The site on the RGS domain of human Regulator of G-protein signaling 20 posed a mixed chemical problem. Acidic and basic side chains lay close together on its helices, beside a loop that combined hydrophobic residues with polar ones. A binder had to cover the greasy parts while accommodating charges of both signs.

Target sequence: SFDKLMVTPAGRNAFREFLRTEFSEENMLFWMACEELKKEANKNIIEEKARIIYEDYISILSPKEVSLDSRVREVINRNMVEPSQHIFDDAQLQIYTLMHRDSYPRFMNSAVYKDLL

Starting minibinder, 76 residues: PEELAREIIRLIPKQRAFRAQRDILIDIAEETGSGEIRDAANAKIKAIRKIAYLIKLEIFKNYLAFKREVRRELGL

A model of the two together, with the target as the first chain:
Amino acid sequence: SFDKLMVTPAGRNAFREFLRTEFSEENMLFWMACEELKKEANKNIIEEKARIIYEDYISILSPKEVSLDSRVREVINRNMVEPSQHIFDDAQLQIYTLMHRDSYPRFMNSAVYKDLL
Amino acid sequence: PEELAREIIRLIPKQRAFRAQRDILIDIAEETGSGEIRDAANAKIKAIRKIAYLIKLEIFKNYLAFKREVRRELGL
């Protein structure tokens, strides 16, 4: 299942490799960065990491920008004044859902997936 | 710098349109499940992902050029 793929290092590495061939590796990188942010408790570190994630994955000017609905983006923009460790949770879910619906079915039929088995 | 910003503004709606196309094709592929229509949808999704990615790179290149021009004007 997609959930099982995402919890293992080997699964994540194989899926990242596949995503590179589909020009969408940033989706996995964003998801992983959001998982790391959730683990932070220090307010200063949370703010620093949230700004890095924003510049790398949310900013429309970034080469690693992920595709988000405008409402989700607007909420993030408002909350960047004082970001929490959960600021990207809705975006993370949206990107996870996109990978599951779009990339994962094609990955299961790929040589990368068959080699993983 | 104004011309570079204008190009970025021009490119953003193009990227958005290709992403909307992608989402329609994902729906088609999911509904079909298998067969020739699904394969065609997946092939078109891949082409659209490449085009959208190239637009993202072009936006970024214009942004880098914009930053260089501003630094030059400020003597930095």

All structures and binding effects described here were computed, not measured. Each variant was made from, and compared with, the working design, meaning the best binder so far. Mutations always refer to the binder, and target residues are labelled as such.

### Variant 1: Gln21Ile and Tyr53Lys

Gln21, on helix 1, had no stable target contact, while Tyr53, on helix 2, rested against target Phe23. Predicted affinity hardly moved, and neither mutation was kept. Ile21 found no steady partner and Lys53 still lay against target Phe23, suggesting that lysine's methylene chain could stand in for the ring.

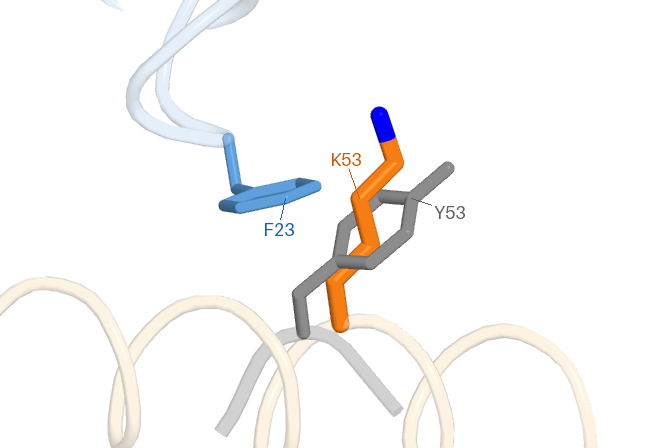
Tyr53Lys beside target Phe23, with the old side chain gray, the new one orange and the target blue. The close-ups each come from a single predicted structure, whose polar contacts are dashed; some don't hold up in repeat predictions, and the text doesn't count them.

### Variant 2: Arg22Gln

Arg22, on helix 1, hydrogen-bonded to target Ser67 and touched target Leu98. Glutamine left predicted affinity about level and was not adopted. Both contacts disappeared, so they were probably dispensable or offset by a new salt bridge from binder Arg16 to target Glu65.

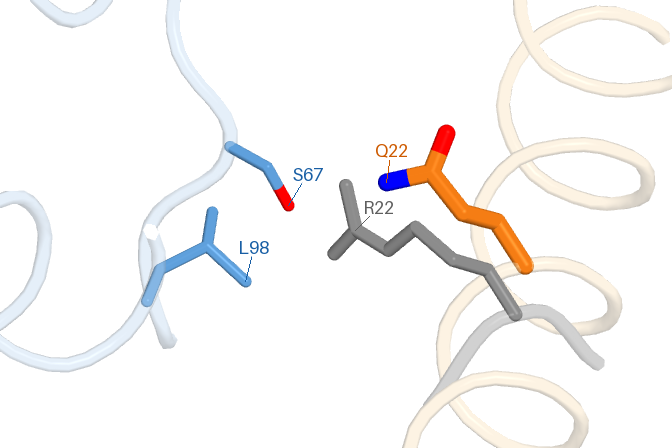
Arg22Gln with target Ser67 and Leu98.

### Variant 3: Ile45Gln and Lys56Met

On helix 2, Ile45 grazed target Asp102 and Arg106. Lys56 formed a salt bridge with target Glu26, lay against target Pro63 and Glu65, and hydrogen-bonded to the latter's backbone. Predicted affinity fell sharply, and the pair was discarded. No reliable binding arrangement emerged. Losing lysine's charged tip was a plausible cause, although Ile45Gln could have contributed.

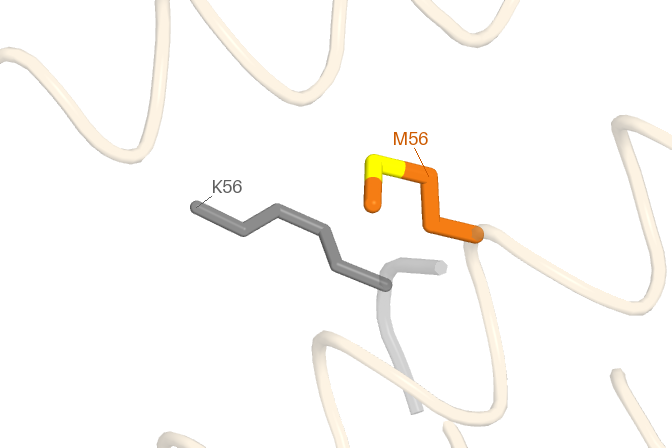
Lys56Met, with the old binder superimposed on the new pose and no target residue near enough to draw.

### Variant 4: Asn42Glu and Tyr53Asn

Asn42, on helix 2, hydrogen-bonded to target Arg106, and Tyr53 covered target Phe23. With predicted affinity essentially unchanged, the working design stayed. Glu42 made a salt bridge to target Arg106, and Asn53 hydrogen-bonded to the backbone of target Phe23. The new interactions apparently just replaced the old ones.

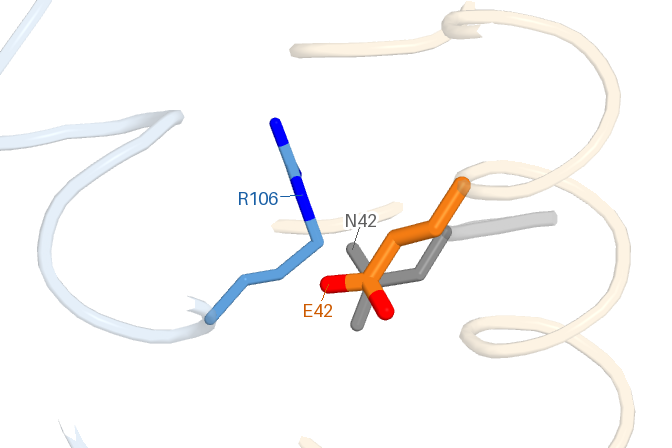
Asn42Glu beside target Arg106.

### Variant 5: Arg19Tyr and Lys56Val

Arg19, on helix 1, paired with target Glu65 and touched target Ser67, while Lys56 linked target Glu26 to the target loop. A large fall in predicted affinity ruled this variant out. The binder could not be placed with confidence. Valine cannot supply lysine's polar bonds, but its effect could not be separated from the tyrosine's.

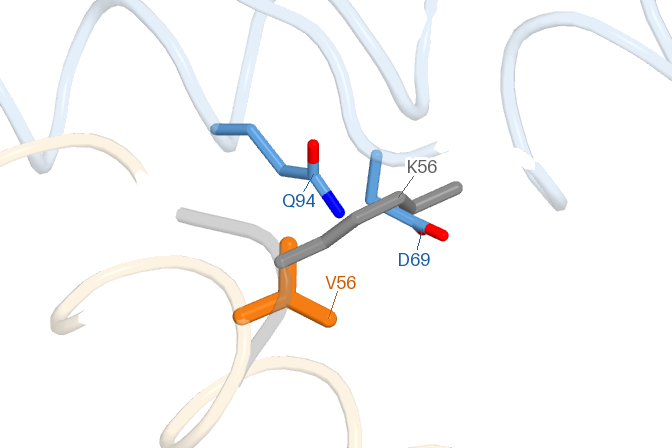
Lys56Val with target Asp69 and Gln94, the old binder overlaid on the new pose.

### Variant 6: Phe60Gln and Tyr63Gly

Phe60 and Tyr63, on helix 2, sat against target Pro63 and Leu61, respectively. Predicted affinity fell steeply, so both aromatics stayed. The variant had no dependable pose, perhaps because it lost hydrophobic coverage of the loop, or because glycine weakened the helix.

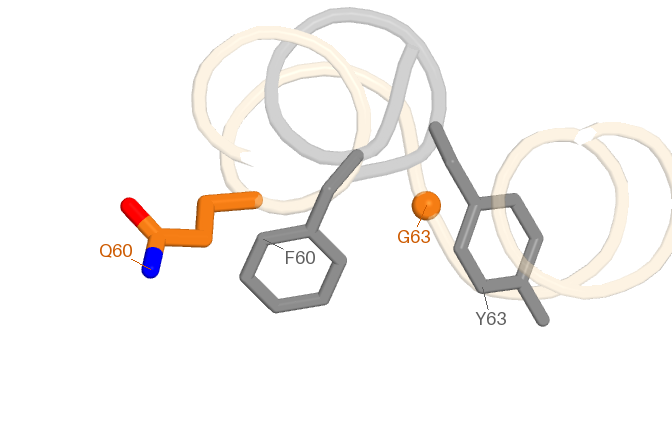
Phe60Gln and Tyr63Gly, with the old binder overlaid on the new pose and no target residue within drawing range.

### Variant 7: Arg19Trp

Arg19, with its salt bridge to target Glu65 and contact with target Ser67, was now changed alone. Predicted affinity rose, and this became the working design. Trp19 spread across target Glu65, Val66 and Ser67, while binder Arg16 took over the salt bridge. The broad ring may have covered more of the loop without leaving its charge unpaired.

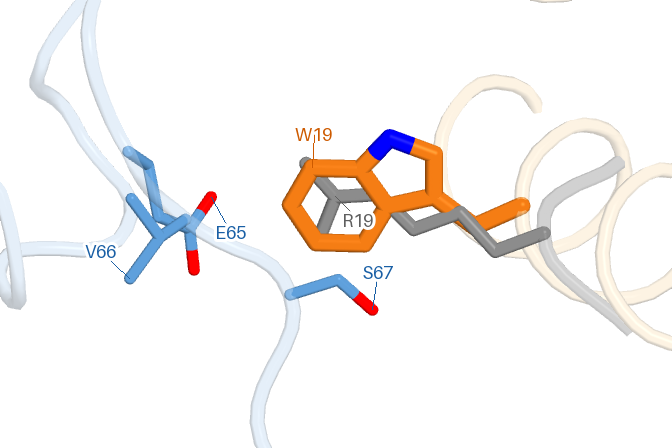
Arg19Trp with target Glu65, Val66 and Ser67.

### Variant 8: Arg16Glu

Arg16, on helix 1, paired with target Glu65 but also lay near the like-charged target Arg73. When its charge was reversed, predicted affinity fell, and arginine was retained. Glu16 only brushed target Ile60, suggesting that the lost attraction outweighed any relief from repulsion.

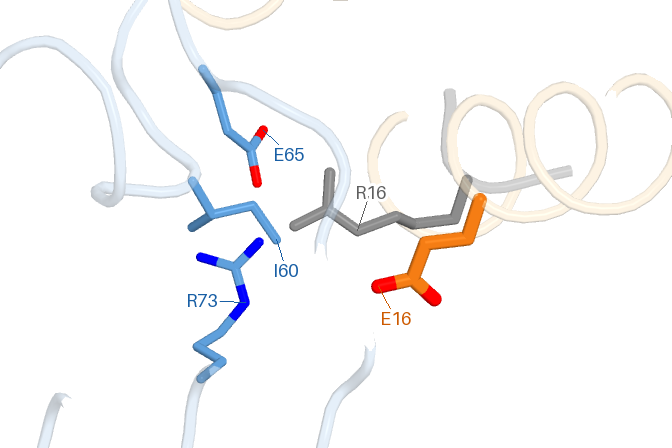
Arg16Glu with target Ile60, Glu65 and Arg73.

### Variant 9: Ile45Tyr and Arg49Leu

Ile45 scarcely reached target Asp102 and Arg106. Arg49, also on helix 2, made salt bridges to target Glu22 and Asp102 and hydrogen bonds to target Ser24 and Ser103, close to the positive target Arg106. Predicted affinity held roughly steady, and the pair was set aside. Leu49 touched only target Glu22, but Tyr45 hydrogen-bonded to target Asp102 and leaned on target Arg106, possibly compensating for the lost network.

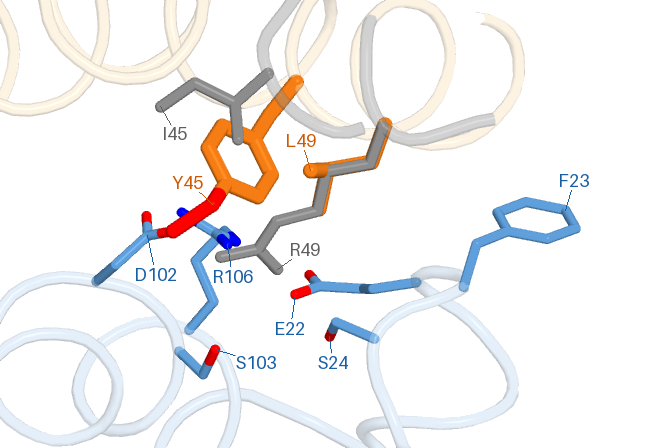
Arg49Leu and Ile45Tyr amid target Glu22, Ser24, Asp102, Ser103 and Arg106.

### Variant 10: Arg16Glu and Leu57Gln

Arg16 held its salt bridge to target Glu65, and Leu57, on helix 2, lightly touched target Pro63. Here predicted affinity fell a long way, and the variant was dropped. Glu16 had no stable partner, while Gln57 hydrogen-bonded to the backbone of target Pro63. The fall exceeded that for Arg16Glu alone, implying an added cost from Gln57 that the contacts did not explain.

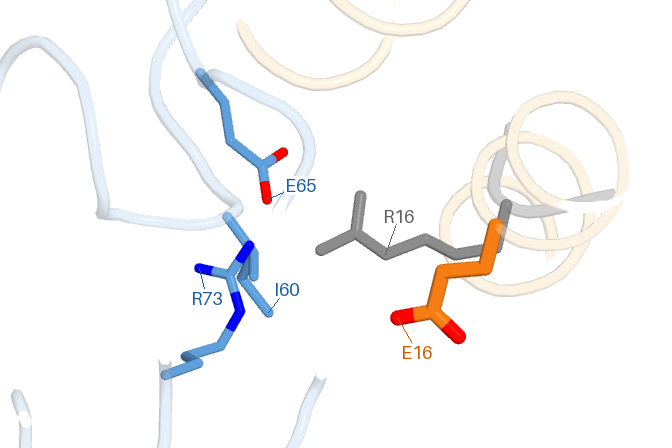
Arg16Glu in the double mutant, with target Ile60, Glu65 and Arg73.

### Variant 11: Ser34Asp and Arg49Tyr

Ser34, in a binder loop, had no lasting target contact, whereas Arg49 bridged target Glu22 and Asp102 near target Arg106. The pair brought a rise in predicted affinity and was carried forward. Tyr49 nestled against target Ser24 and Asp102, hydrogen-bonding to the latter, and binder Lys46 now touched target Arg106. A neutral hydrogen-bond donor may have suited this patch of mixed charges. Asp34 made no steady contact, but an indirect contribution remained possible.

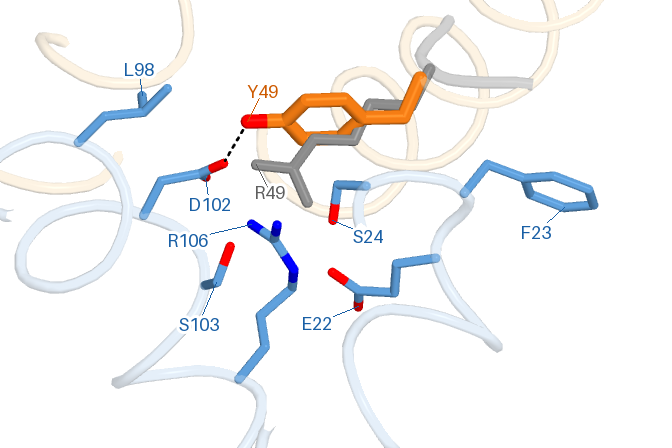
Arg49Tyr amid target residues including Glu22, Ser24, Asp102 and Arg106.

### Variant 12: Trp19Leu

Trp19 lay across target Glu65, Val66 and Ser67. With leucine, predicted affinity fell drastically, so tryptophan stayed. No trustworthy pose remained. A short, branched hydrocarbon may have been a poor match for this largely polar stretch.

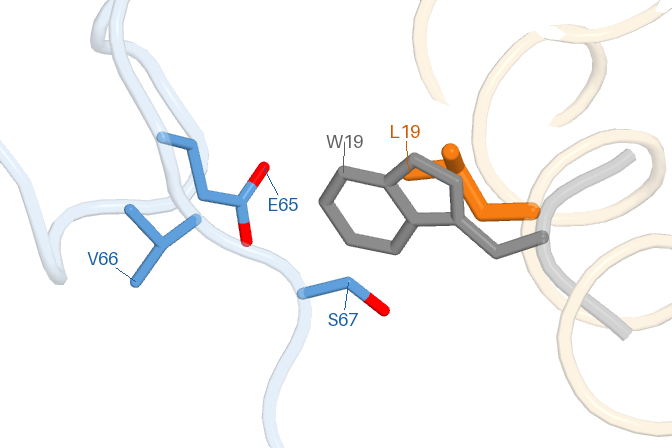
Trp19Leu with target Glu65, Val66 and Ser67.

### Variant 13: Trp19Leu and Lys56Tyr

Trp19 covered the target loop, and Lys56 engaged target Glu26, Pro63 and the Glu65 backbone. Predicted affinity fell far below that of the working design, which was kept. The pose was again uncertain. Since Trp19Leu alone had been so damaging, this revealed little about Tyr56.

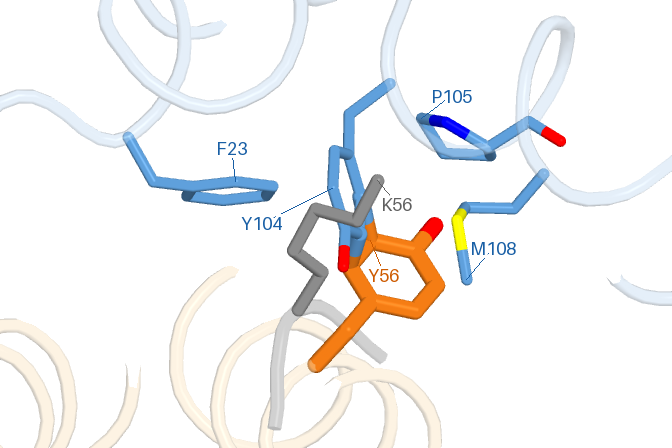
Lys56Tyr with target Phe23, Tyr104, Pro105 and Met108, the old binder superimposed on the new pose.

### Variant 14: Tyr53Lys and Leu57Ile

Tyr53 rested on target Phe23, and Leu57 skimmed target Pro63. Predicted affinity rose slightly, and both mutations joined the working design. Lys53 kept the contact with target Phe23 and added a salt bridge to target Glu26 and a hydrogen bond to the backbone of target Pro63. Ile57 stayed peripheral. Those bonds, absent in variant 1, may explain the gain, although Ile57 or the intervening mutations could have enabled them.

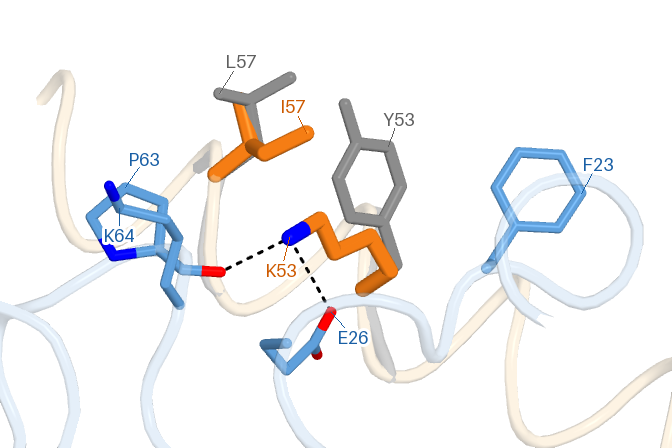
Tyr53Lys and Leu57Ile with target Phe23, Glu26, Pro63 and Lys64.

### Variant 15: Lys56Leu

Lys56 now shared target Glu26 with binder Lys53 and still contacted target Pro63 and the Glu65 backbone. The result was a steep fall in predicted affinity, and lysine was retained. The binder lacked a convincing pose. This single mutation isolated position 56, suggesting that its charge and backbone hydrogen bond mattered even with another lysine nearby.

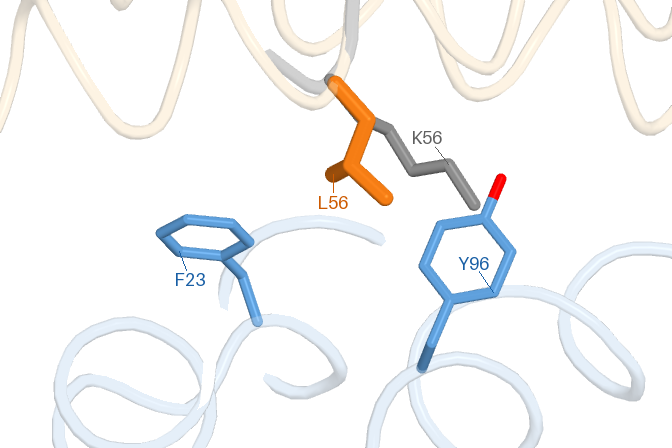
Lys56Leu with target Phe23 and Tyr96, the old binder overlaid on the new pose.

### Variant 16: Trp19Glu

Trp19 still spanned target Glu65 through Ser67. Predicted affinity was about the same with glutamate, and the working design stood. Glu19 touched target Ser67 and sat near the like-charged target Glu65, which gained a hydrogen bond from binder Gln15. That bond, or the recently added Lys53, may have compensated. A large ring was evidently not essential here, but the contacts did not fully explain why glutamate was tolerated when leucine had not been.

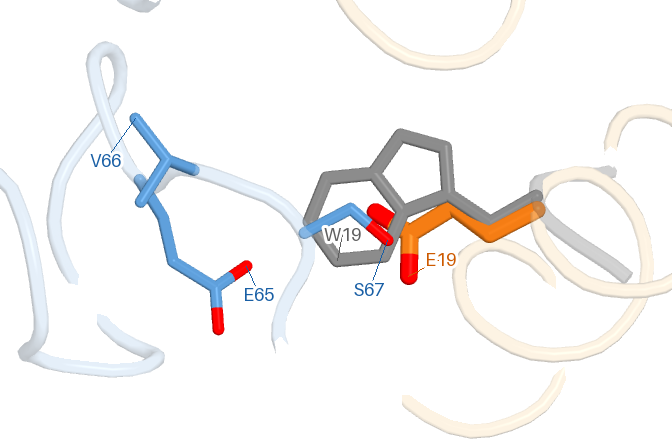
Trp19Glu with target Glu65, Val66 and Ser67.

### The resulting design and its lessons

The best design was variant 14, which carried Arg19Trp, Ser34Asp, Arg49Tyr, Tyr53Lys and Leu57Ile. Its predicted affinity was far above that of the starting binder, and its interface was modelled with confidence.

Final sequence: PEELAREIIRLIPKQRAFWAQRDILIDIAEETGDGEIRDAANAKIKAIYKIAKLIKIEIFKNYLAFKREVRRELGL

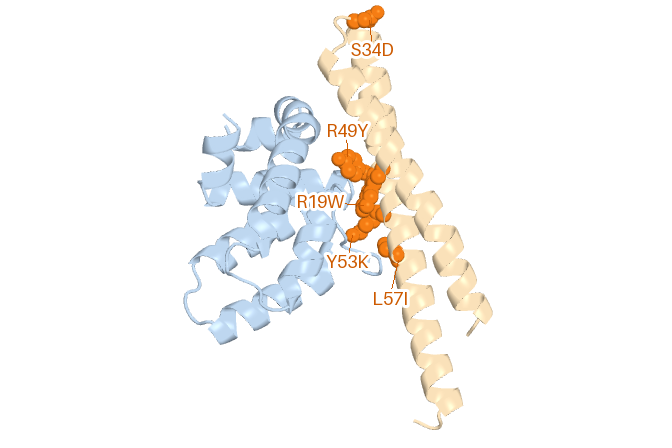
The final complex, with the target pale blue, the binder pale orange and side chains that differ from the start as orange spheres.

The predictions favored positive charge facing target Glu26 and Glu65, above all from binder Lys56, supported by Arg16 and perhaps Lys53. Along the target loop, they favored tryptophan over arginine or leucine at binder position 19, though glutamate was tolerated, and retention of binder Phe60 and Tyr63, tested only together, over target Pro63 and Leu61. Near target Asp102 and Arg106, they leaned toward a neutral, hydrogen-bonding tyrosine at binder position 49, tested only alongside Asp34. Binder positions 22 and 42 appeared more forgiving. The changes to avoid were a hydrophobic replacement for Lys56, charge reversal at position 16 (especially with Gln57), leucine at position 19, and removal of both aromatics at positions 60 and 63.